# Side-chain swaps in a minibinder for an ABM domain-containing protein

The target is an ABM domain-containing protein.

Target sequence: MYARITHVKMTDVKAAVERINENKHLMTEMTGWISSRIVQVSDDEAMGIGFFQTKEDYEASEEQFGKIMGVMKDFMAGPPDVKSGNVLFHHEA

Starting binder: VRTFKEALEEMSEEELIELLEWFFMFFLMLLERGDEEDVEEAEEILEAIQAIVEELERRRRRRQ

Backbone model:
């Protein structure tokens, strides 16, 4: 399992998330996409966490990630900070 | 709540250049796919690119 972590400053975090909810198909179309979460970490900061079956699936998703960020372009208040890596611990209650 | 243009005015030059690089990469990704829907999104990305360039240009004029 592989994850993408995106930290971004936004002009309106809740409105940006509403825009993403209107465009959920952009995530469900990605091969190997498992789930995503978006966390508001301050008034003007969000962290998105996306999970993929494999690193290769994550790498193939990069074009679609551009579309997702494009949907949110008007809400950006700074460049995104993107990190990725292997998921080393996964346990569900 | 601030607008995108107001946010650009608050960014450093380094942040503006980095954001411009991100939007240019998104633009190229959309053109590579070539779908009709992607062309419309690419046009919207160009508007964001133009806004960033306009802010950088505005700052350069103020320095002259």
């Amino acid at each position: 399992m592989y994850a993408r972590i995106t930290h971004v400053k936004m002009t309106d975090v809740k409105a940006a998330v509403e825009r993403i909810n209107e465009n959920k198909h952009l995530m469900t179309e990605m091969t190997g996409w498992i789930s995503s979460r978006i966390v508001q970490v301050s008034d003007d900061e969000a962290m998105g966490i996306g999970f993929f079956q494999t690193k290769e699936d994550y790498e193939a998703s990069e074009e679609q990630f551009g579309k997702i960020m494009g949907v949110m372009k008007d809400f950006m208040a700074g460049p995104p900070d993107v990190k990725s890596g292997n998921v080393l611990f996964h346990h569900e209650a | 709540v601030r607008t995108f243009k107001e946010a650009l005015e608050e960014m450093s030059e380094e942040e503006l250049i980095e954001l411009l690089e991100w939007f240019f990469m998104f633009f190229l990704m959309l053109l590579e796919r070539g779908d009709e829907e992607d062309v419309e999104e690419a046009e919207e990305i160009l508007e964001a690119i133009q806004a960033i360039v306009e802010e950088l240009e505005r700052r350069r004029r103020r320095r002259q």

Every structure and binding effect described here is computed rather than measured.

## L19E, R33H, E37G and D38A

These swaps are predicted to be strongly unfavorable for binding. In the starting binder, Leu19 rests against target Pro79, Arg33 hydrogen-bonds to target Gln64, and Asp38 forms a salt bridge with target Lys67. Binder Glu37 only grazes the surface. The variant cannot be placed reliably, perhaps because it disturbs nonpolar and polar contacts together.

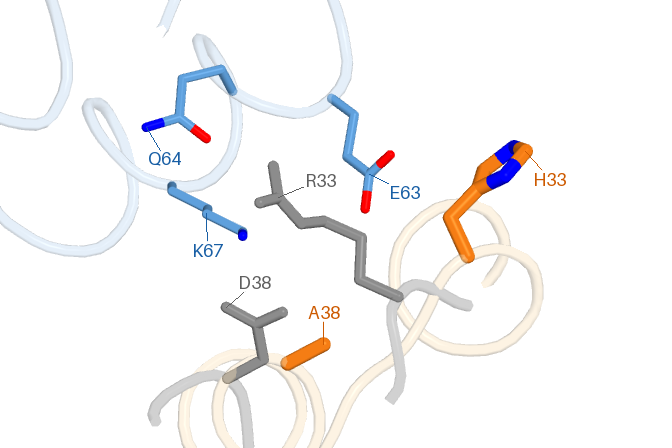
R33H and D38A near target Glu63, Gln64 and Lys67, with old side chains gray, new ones orange and target residues blue. Only one of the repeated predictions is pictured each time, with dashes for its possible hydrogen bonds; a bond that most other predictions lack is treated as absent in the text.

## L19E, E32A, E37D and E44Q

The computed verdict on this set is greatly reduced binding. Replacing binder Glu32 should ease repulsion from target Glu63, but the variant also alters the contact of binder Glu44 with target Lys73 and again puts a charge beside target Pro79. Proline's nonpolar ring offers glutamate no partner, making L19E a suspect, though there is no dependable structure to check.

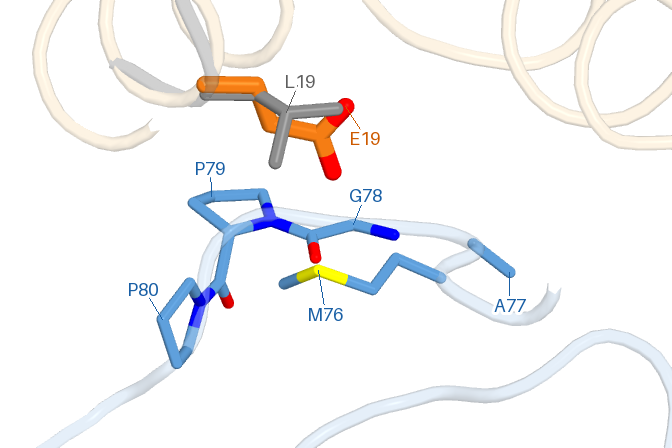
L19E overlaid on the earlier design's pose, beside target Met76 through Pro80.

## R2V, M11Q and R33T

With these swaps present, the binder's hold is expected to loosen. They remove the arginines that pair with target Asp44 and Gln64, and put a polar amide where binder Met11 meets target Ala77 and Gly78. Any could matter, and the new contacts are uncertain.

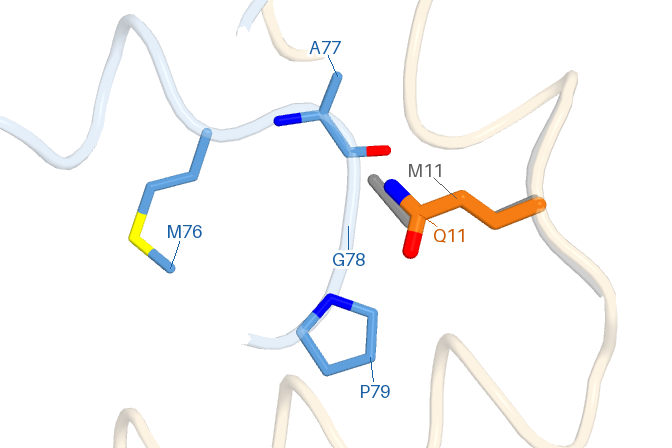
M11Q beside target Met76, Ala77, Gly78 and Pro79.

## M11R, W22M and D38E

This combination is modelled as highly unfavorable, so the starting binder remains the best design so far. Its Trp22 spreads a broad ring over target Pro80 and Val82. A slender methionine may cover that patch poorly, and arginine may suit target Ala77 badly, but no trustworthy complex emerges.

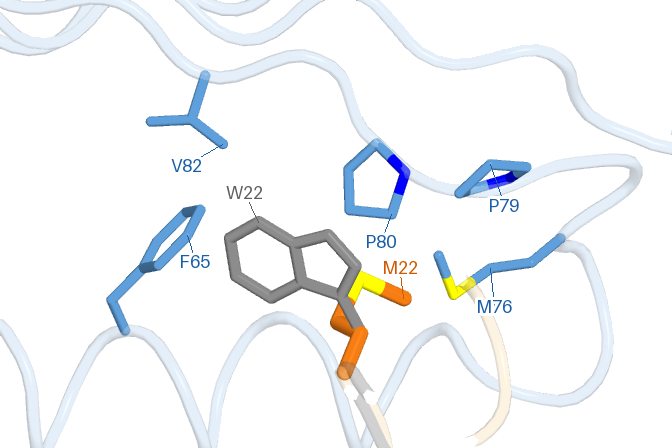
W22M overlaid on the earlier design's pose, near target Phe65, Pro80 and Val82.

## E41Y

The verdict on E41Y is greatly improved predicted binding. Binder Glu41 touches only target Lys67, whereas tyrosine keeps that contact and reaches target Leu26 and Val71. Its ring probably buries nonpolar surface that glutamate leaves exposed. The gain comes despite a lost hydrogen bond between binder Arg33 and target Gln64. Because this swap comes alone, it earns the credit, and the variant becomes the best design so far.

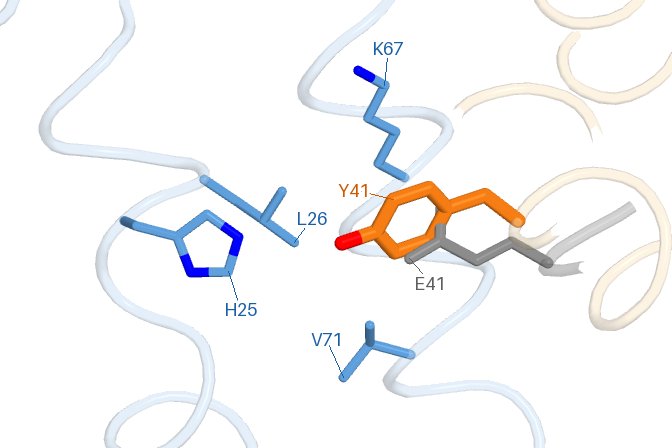
E41Y among target His25, Leu26, Lys67 and Val71.

## E15M, W22V, Y41D and E44D

Once these swaps are made, the modelled hold loosens sharply. Two binder rings disappear: Trp22 from target Met69, Pro80 and Val82, and Tyr41 from target Leu26, Lys67 and Val71. Smaller replacements probably leave both patches underfilled, although the variant's placement is unclear and the other swaps may contribute.

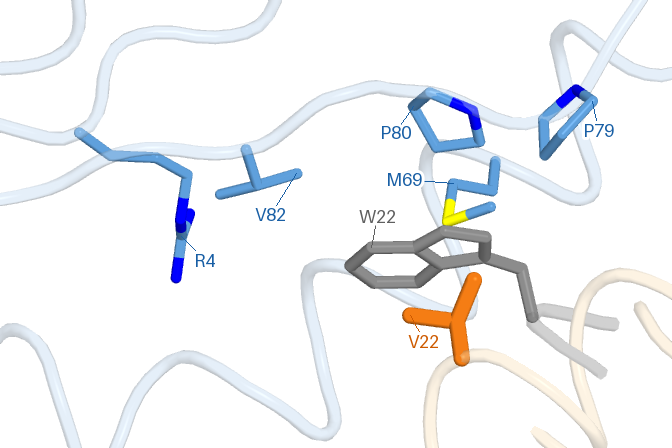
W22V near target Met69, Pro80 and Val82.

## E15P, E18L and D38A

The predicted effect of this trio is very unfavorable. Binder Glu15 and Glu18 both lie against target Pro79, and binder Asp38 pairs with target Lys67. Alanine cannot keep that salt bridge, and proline may disturb the second helix's backbone. Without a credible bound structure, these remain guesses.

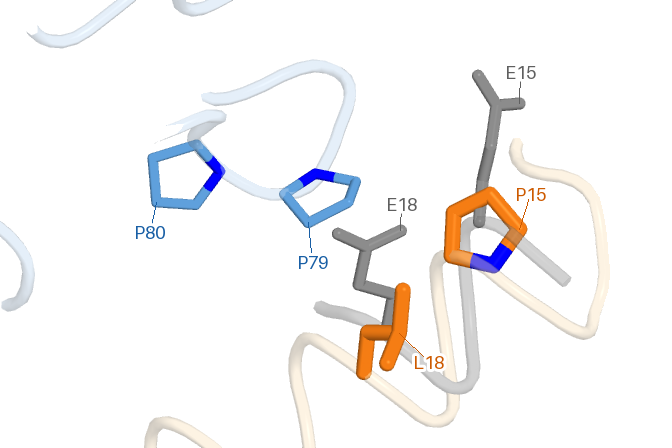
E18L and E15P beside target Pro79 and Pro80.

## L19F, F26R and D38E

The computed verdict here is much weaker binding. Binder Phe19 extends leucine's contact with target Pro79 to Met76, Gly78 and Pro80, and binder Glu38 keeps the salt bridge to target Lys67. Binder Arg26, however, gives up phenylalanine's contacts with target Phe65 and Met69 and pairs with target Glu62. That salt bridge may be poor compensation for lost nonpolar packing.

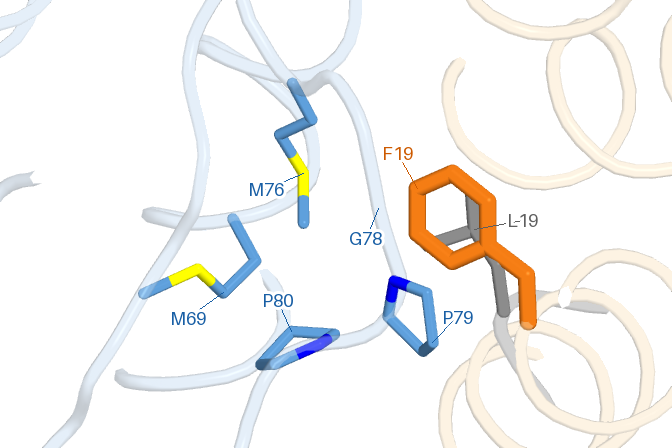
L19F near target Met76, Gly78, Pro79 and Pro80.

## R33K, D38A and Y41E

With these swaps, the binder's grip is predicted to slacken greatly. Returning binder position 41 to glutamate loses the packing against target Leu26 and Val71, despite a new hydrogen bond to the latter's backbone. The other swaps remove salt bridges to target Glu63 and Lys67. Given the effect of E41Y alone, losing tyrosine is a likely contributor.

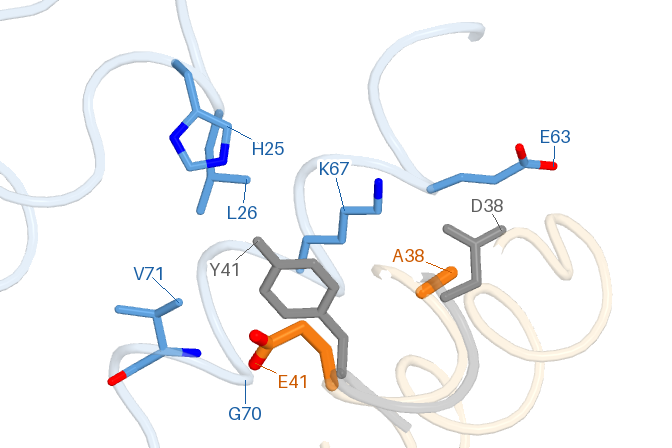
Y41E and D38A near target Leu26, Glu63, Lys67 and Val71.

## I17V, L20Y, W22F and L30F

This set is computed to be favorable for binding. Binder Phe30 adds target Gly66 to leucine's contacts with target Glu63 and Lys67, plausibly because glycine leaves room for a ring to lie close. Binder Phe22 retains target Met69 and Pro80 but loses Val82. Binder positions 17 and 20 make no consistent target contact before or after. No single swap can be credited, and all four join Tyr41 in the best design so far.

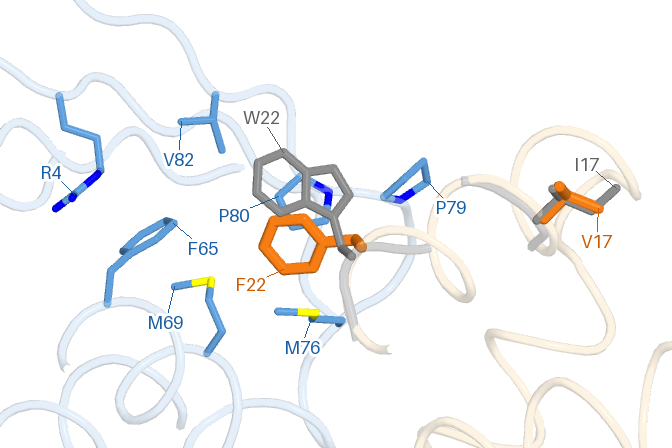
W22F and I17V, shown with target Met69, Pro80 and Val82.

## L19F

The verdict on L19F alone is reduced binding in the prediction. The ring again reaches target Met76, Gly78 and Pro80 as well as Pro79. Meanwhile, binder Phe4 loses target Met76, and binder Val1 loses target Asp12. The larger side chain may gain its contacts at the expense of others.

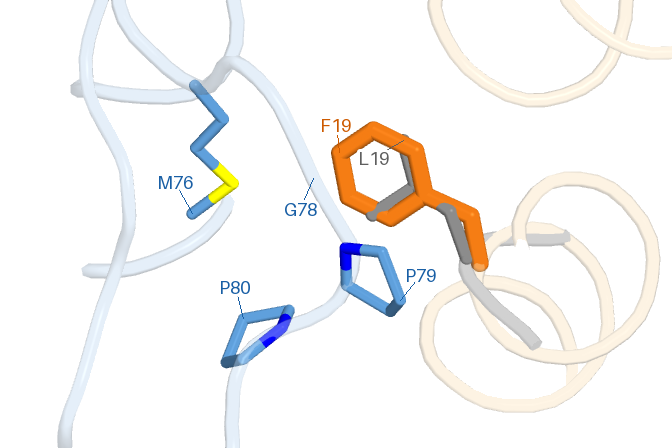
L19F against target Met76, Gly78, Pro79 and Pro80.

## R2Y, M11V and F30I

Provided these swaps are present, the hold is expected to weaken severely. Binder Arg2, Met11 and Phe30 touch the target around Thr11, Ala77 and Gly66, respectively. Valine and isoleucine branch near the backbone and may not reach as far as the residues they replace. The variant has no reliable placement to test that idea.

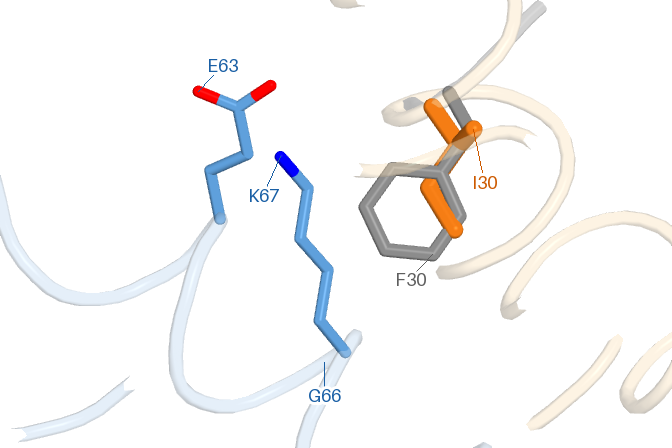
F30I overlaid on the earlier design's pose, beside target Glu63, Gly66 and Lys67.

## M11L

M11L has essentially no predicted effect on binding. Leucine touches target Ala77 and Gly78 just as methionine does, suggesting that either nonpolar side chain suits this loop. The best design so far keeps Met11.

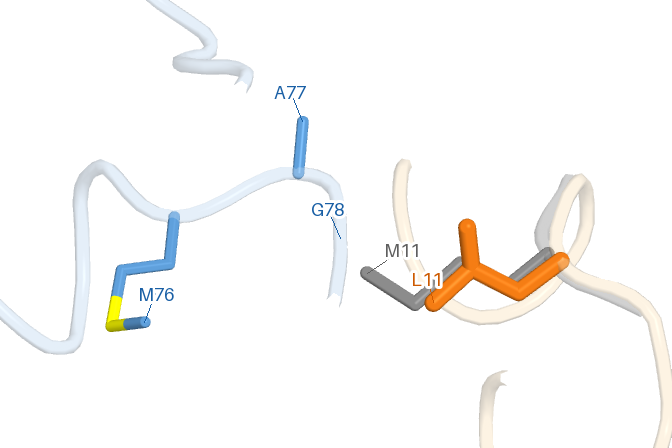
M11L beside target Met76, Ala77 and Gly78.

## F4R, L19A and I45V

The modelled verdict on these swaps is a large loss of binding. Binder Phe4, which contacts target Asp74 and Met76, becomes charged, while the side chains against target Pro79 and Gly70 shrink. Thinner nonpolar packing is a plausible cause, though the bound arrangement is unresolved.

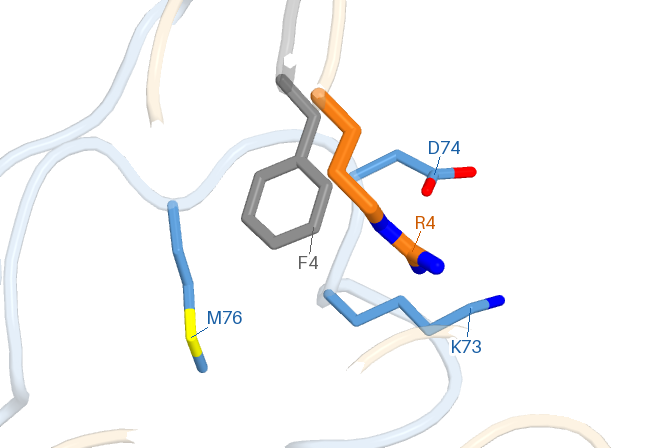
F4R overlaid on the earlier design's pose, near target Lys73, Asp74 and Met76.

## V17I, L19W, D38G and V39L

With this set in place, the computed hold becomes far looser. Binder Trp19 reaches beyond target Pro79 to Met76, Gly78 and Pro80, but the binder's first residues lose contact with target Thr11, Asp12 and Met76. Binder Gly38 forfeits the salt bridge to target Lys67 and may destabilize the third helix. Binder positions 17 and 39 stay off the interface.

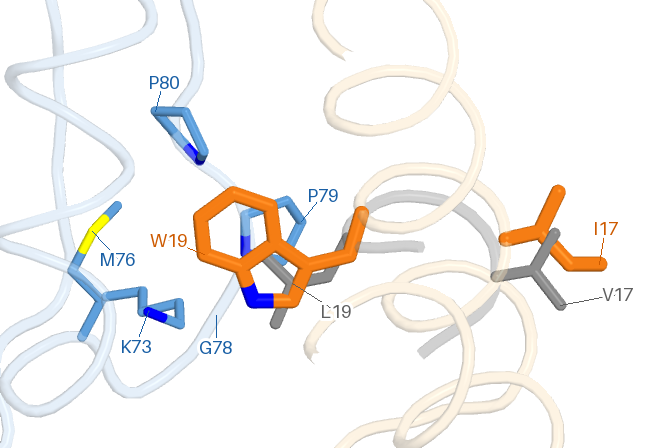
L19W and V17I, shown with target Met76, Gly78, Pro79 and Pro80.

## R2Y, F4L, E18D and F30E

These swaps are predicted to be deeply unfavorable. Binder Phe30 lies across target Glu63, Gly66 and Lys67, where glutamate would offer less packing and could repel the target's acid. The side chains facing target Asp74 and Pro79 also shrink. The new complex is too uncertain to separate these effects.

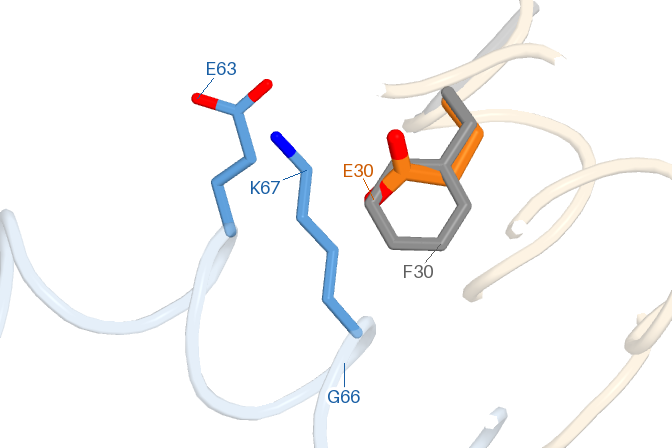
F30E overlaid on the earlier design's pose, beside target Glu63, Gly66 and Lys67.

## L19F, D38A and E44L

The computed verdict on this trio is improved binding, and all three swaps are kept. Binder Phe19 again covers target Met76 and Gly78 through Pro80. Binder Ala38 loses both attraction to target Lys67 and repulsion from target Glu63. Binder Leu44 lies against target Lys73 in place of a salt bridge, probably using lysine's hydrocarbon stem. Elsewhere, binder Arg2 gains a backbone hydrogen bond with target Thr11 and a salt bridge with target Asp44.

Since L19F alone is predicted to weaken binding, the gain appears to need one or both of its companions.

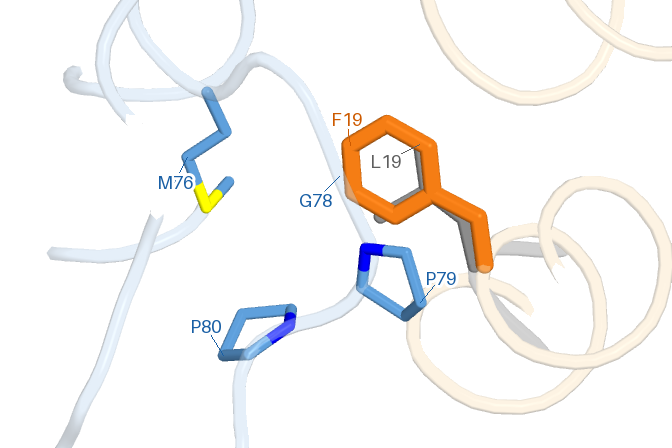
L19F beside target Met76, Gly78, Pro79 and Pro80.

## The resulting design

The best design overall carries I17V, L19F, L20Y, W22F, L30F, D38A, E41Y and E44L. Its interface is confidently modelled, and it is predicted to bind far better than the starting binder.

Final sequence: VRTFKEALEEMSEEELVEFYEFFFMFFLMFLERGDEEAVEYAELILEAIQAIVEELERRRRRRQ

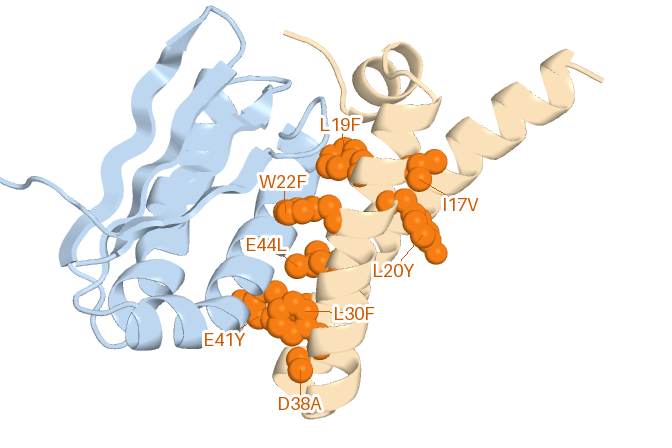
The whole final complex, with the target pale blue, the binder pale orange and side chains that differ from the start as orange spheres.

## What this target wants from a binder

The predictions favor nonpolar coverage of the target's helical stretch from Glu62 to Asp74 and its loop from Met76 to Pro80. The clearest preference is tyrosine over glutamate at binder position 41, beside target Lys67, although its contacts with target Leu26 and Val71 are absent from the final model.

Grouped swaps give less direct support for aromatic rings at binder positions 22, 26 and 30, facing target Pro80, Phe65 and Gly66, respectively. Binder position 11 accepts methionine or leucine. Position 19 suits leucine, with phenylalanine favored only alongside binder Ala38 and Leu44. The binder also retains Arg2, Phe4 and Ile45, none tested alone.

The predictions argue against small or charged replacements at binder positions 19, 22, 26, 30 and 41, and against assuming that extra bulk or another salt bridge will strengthen binding.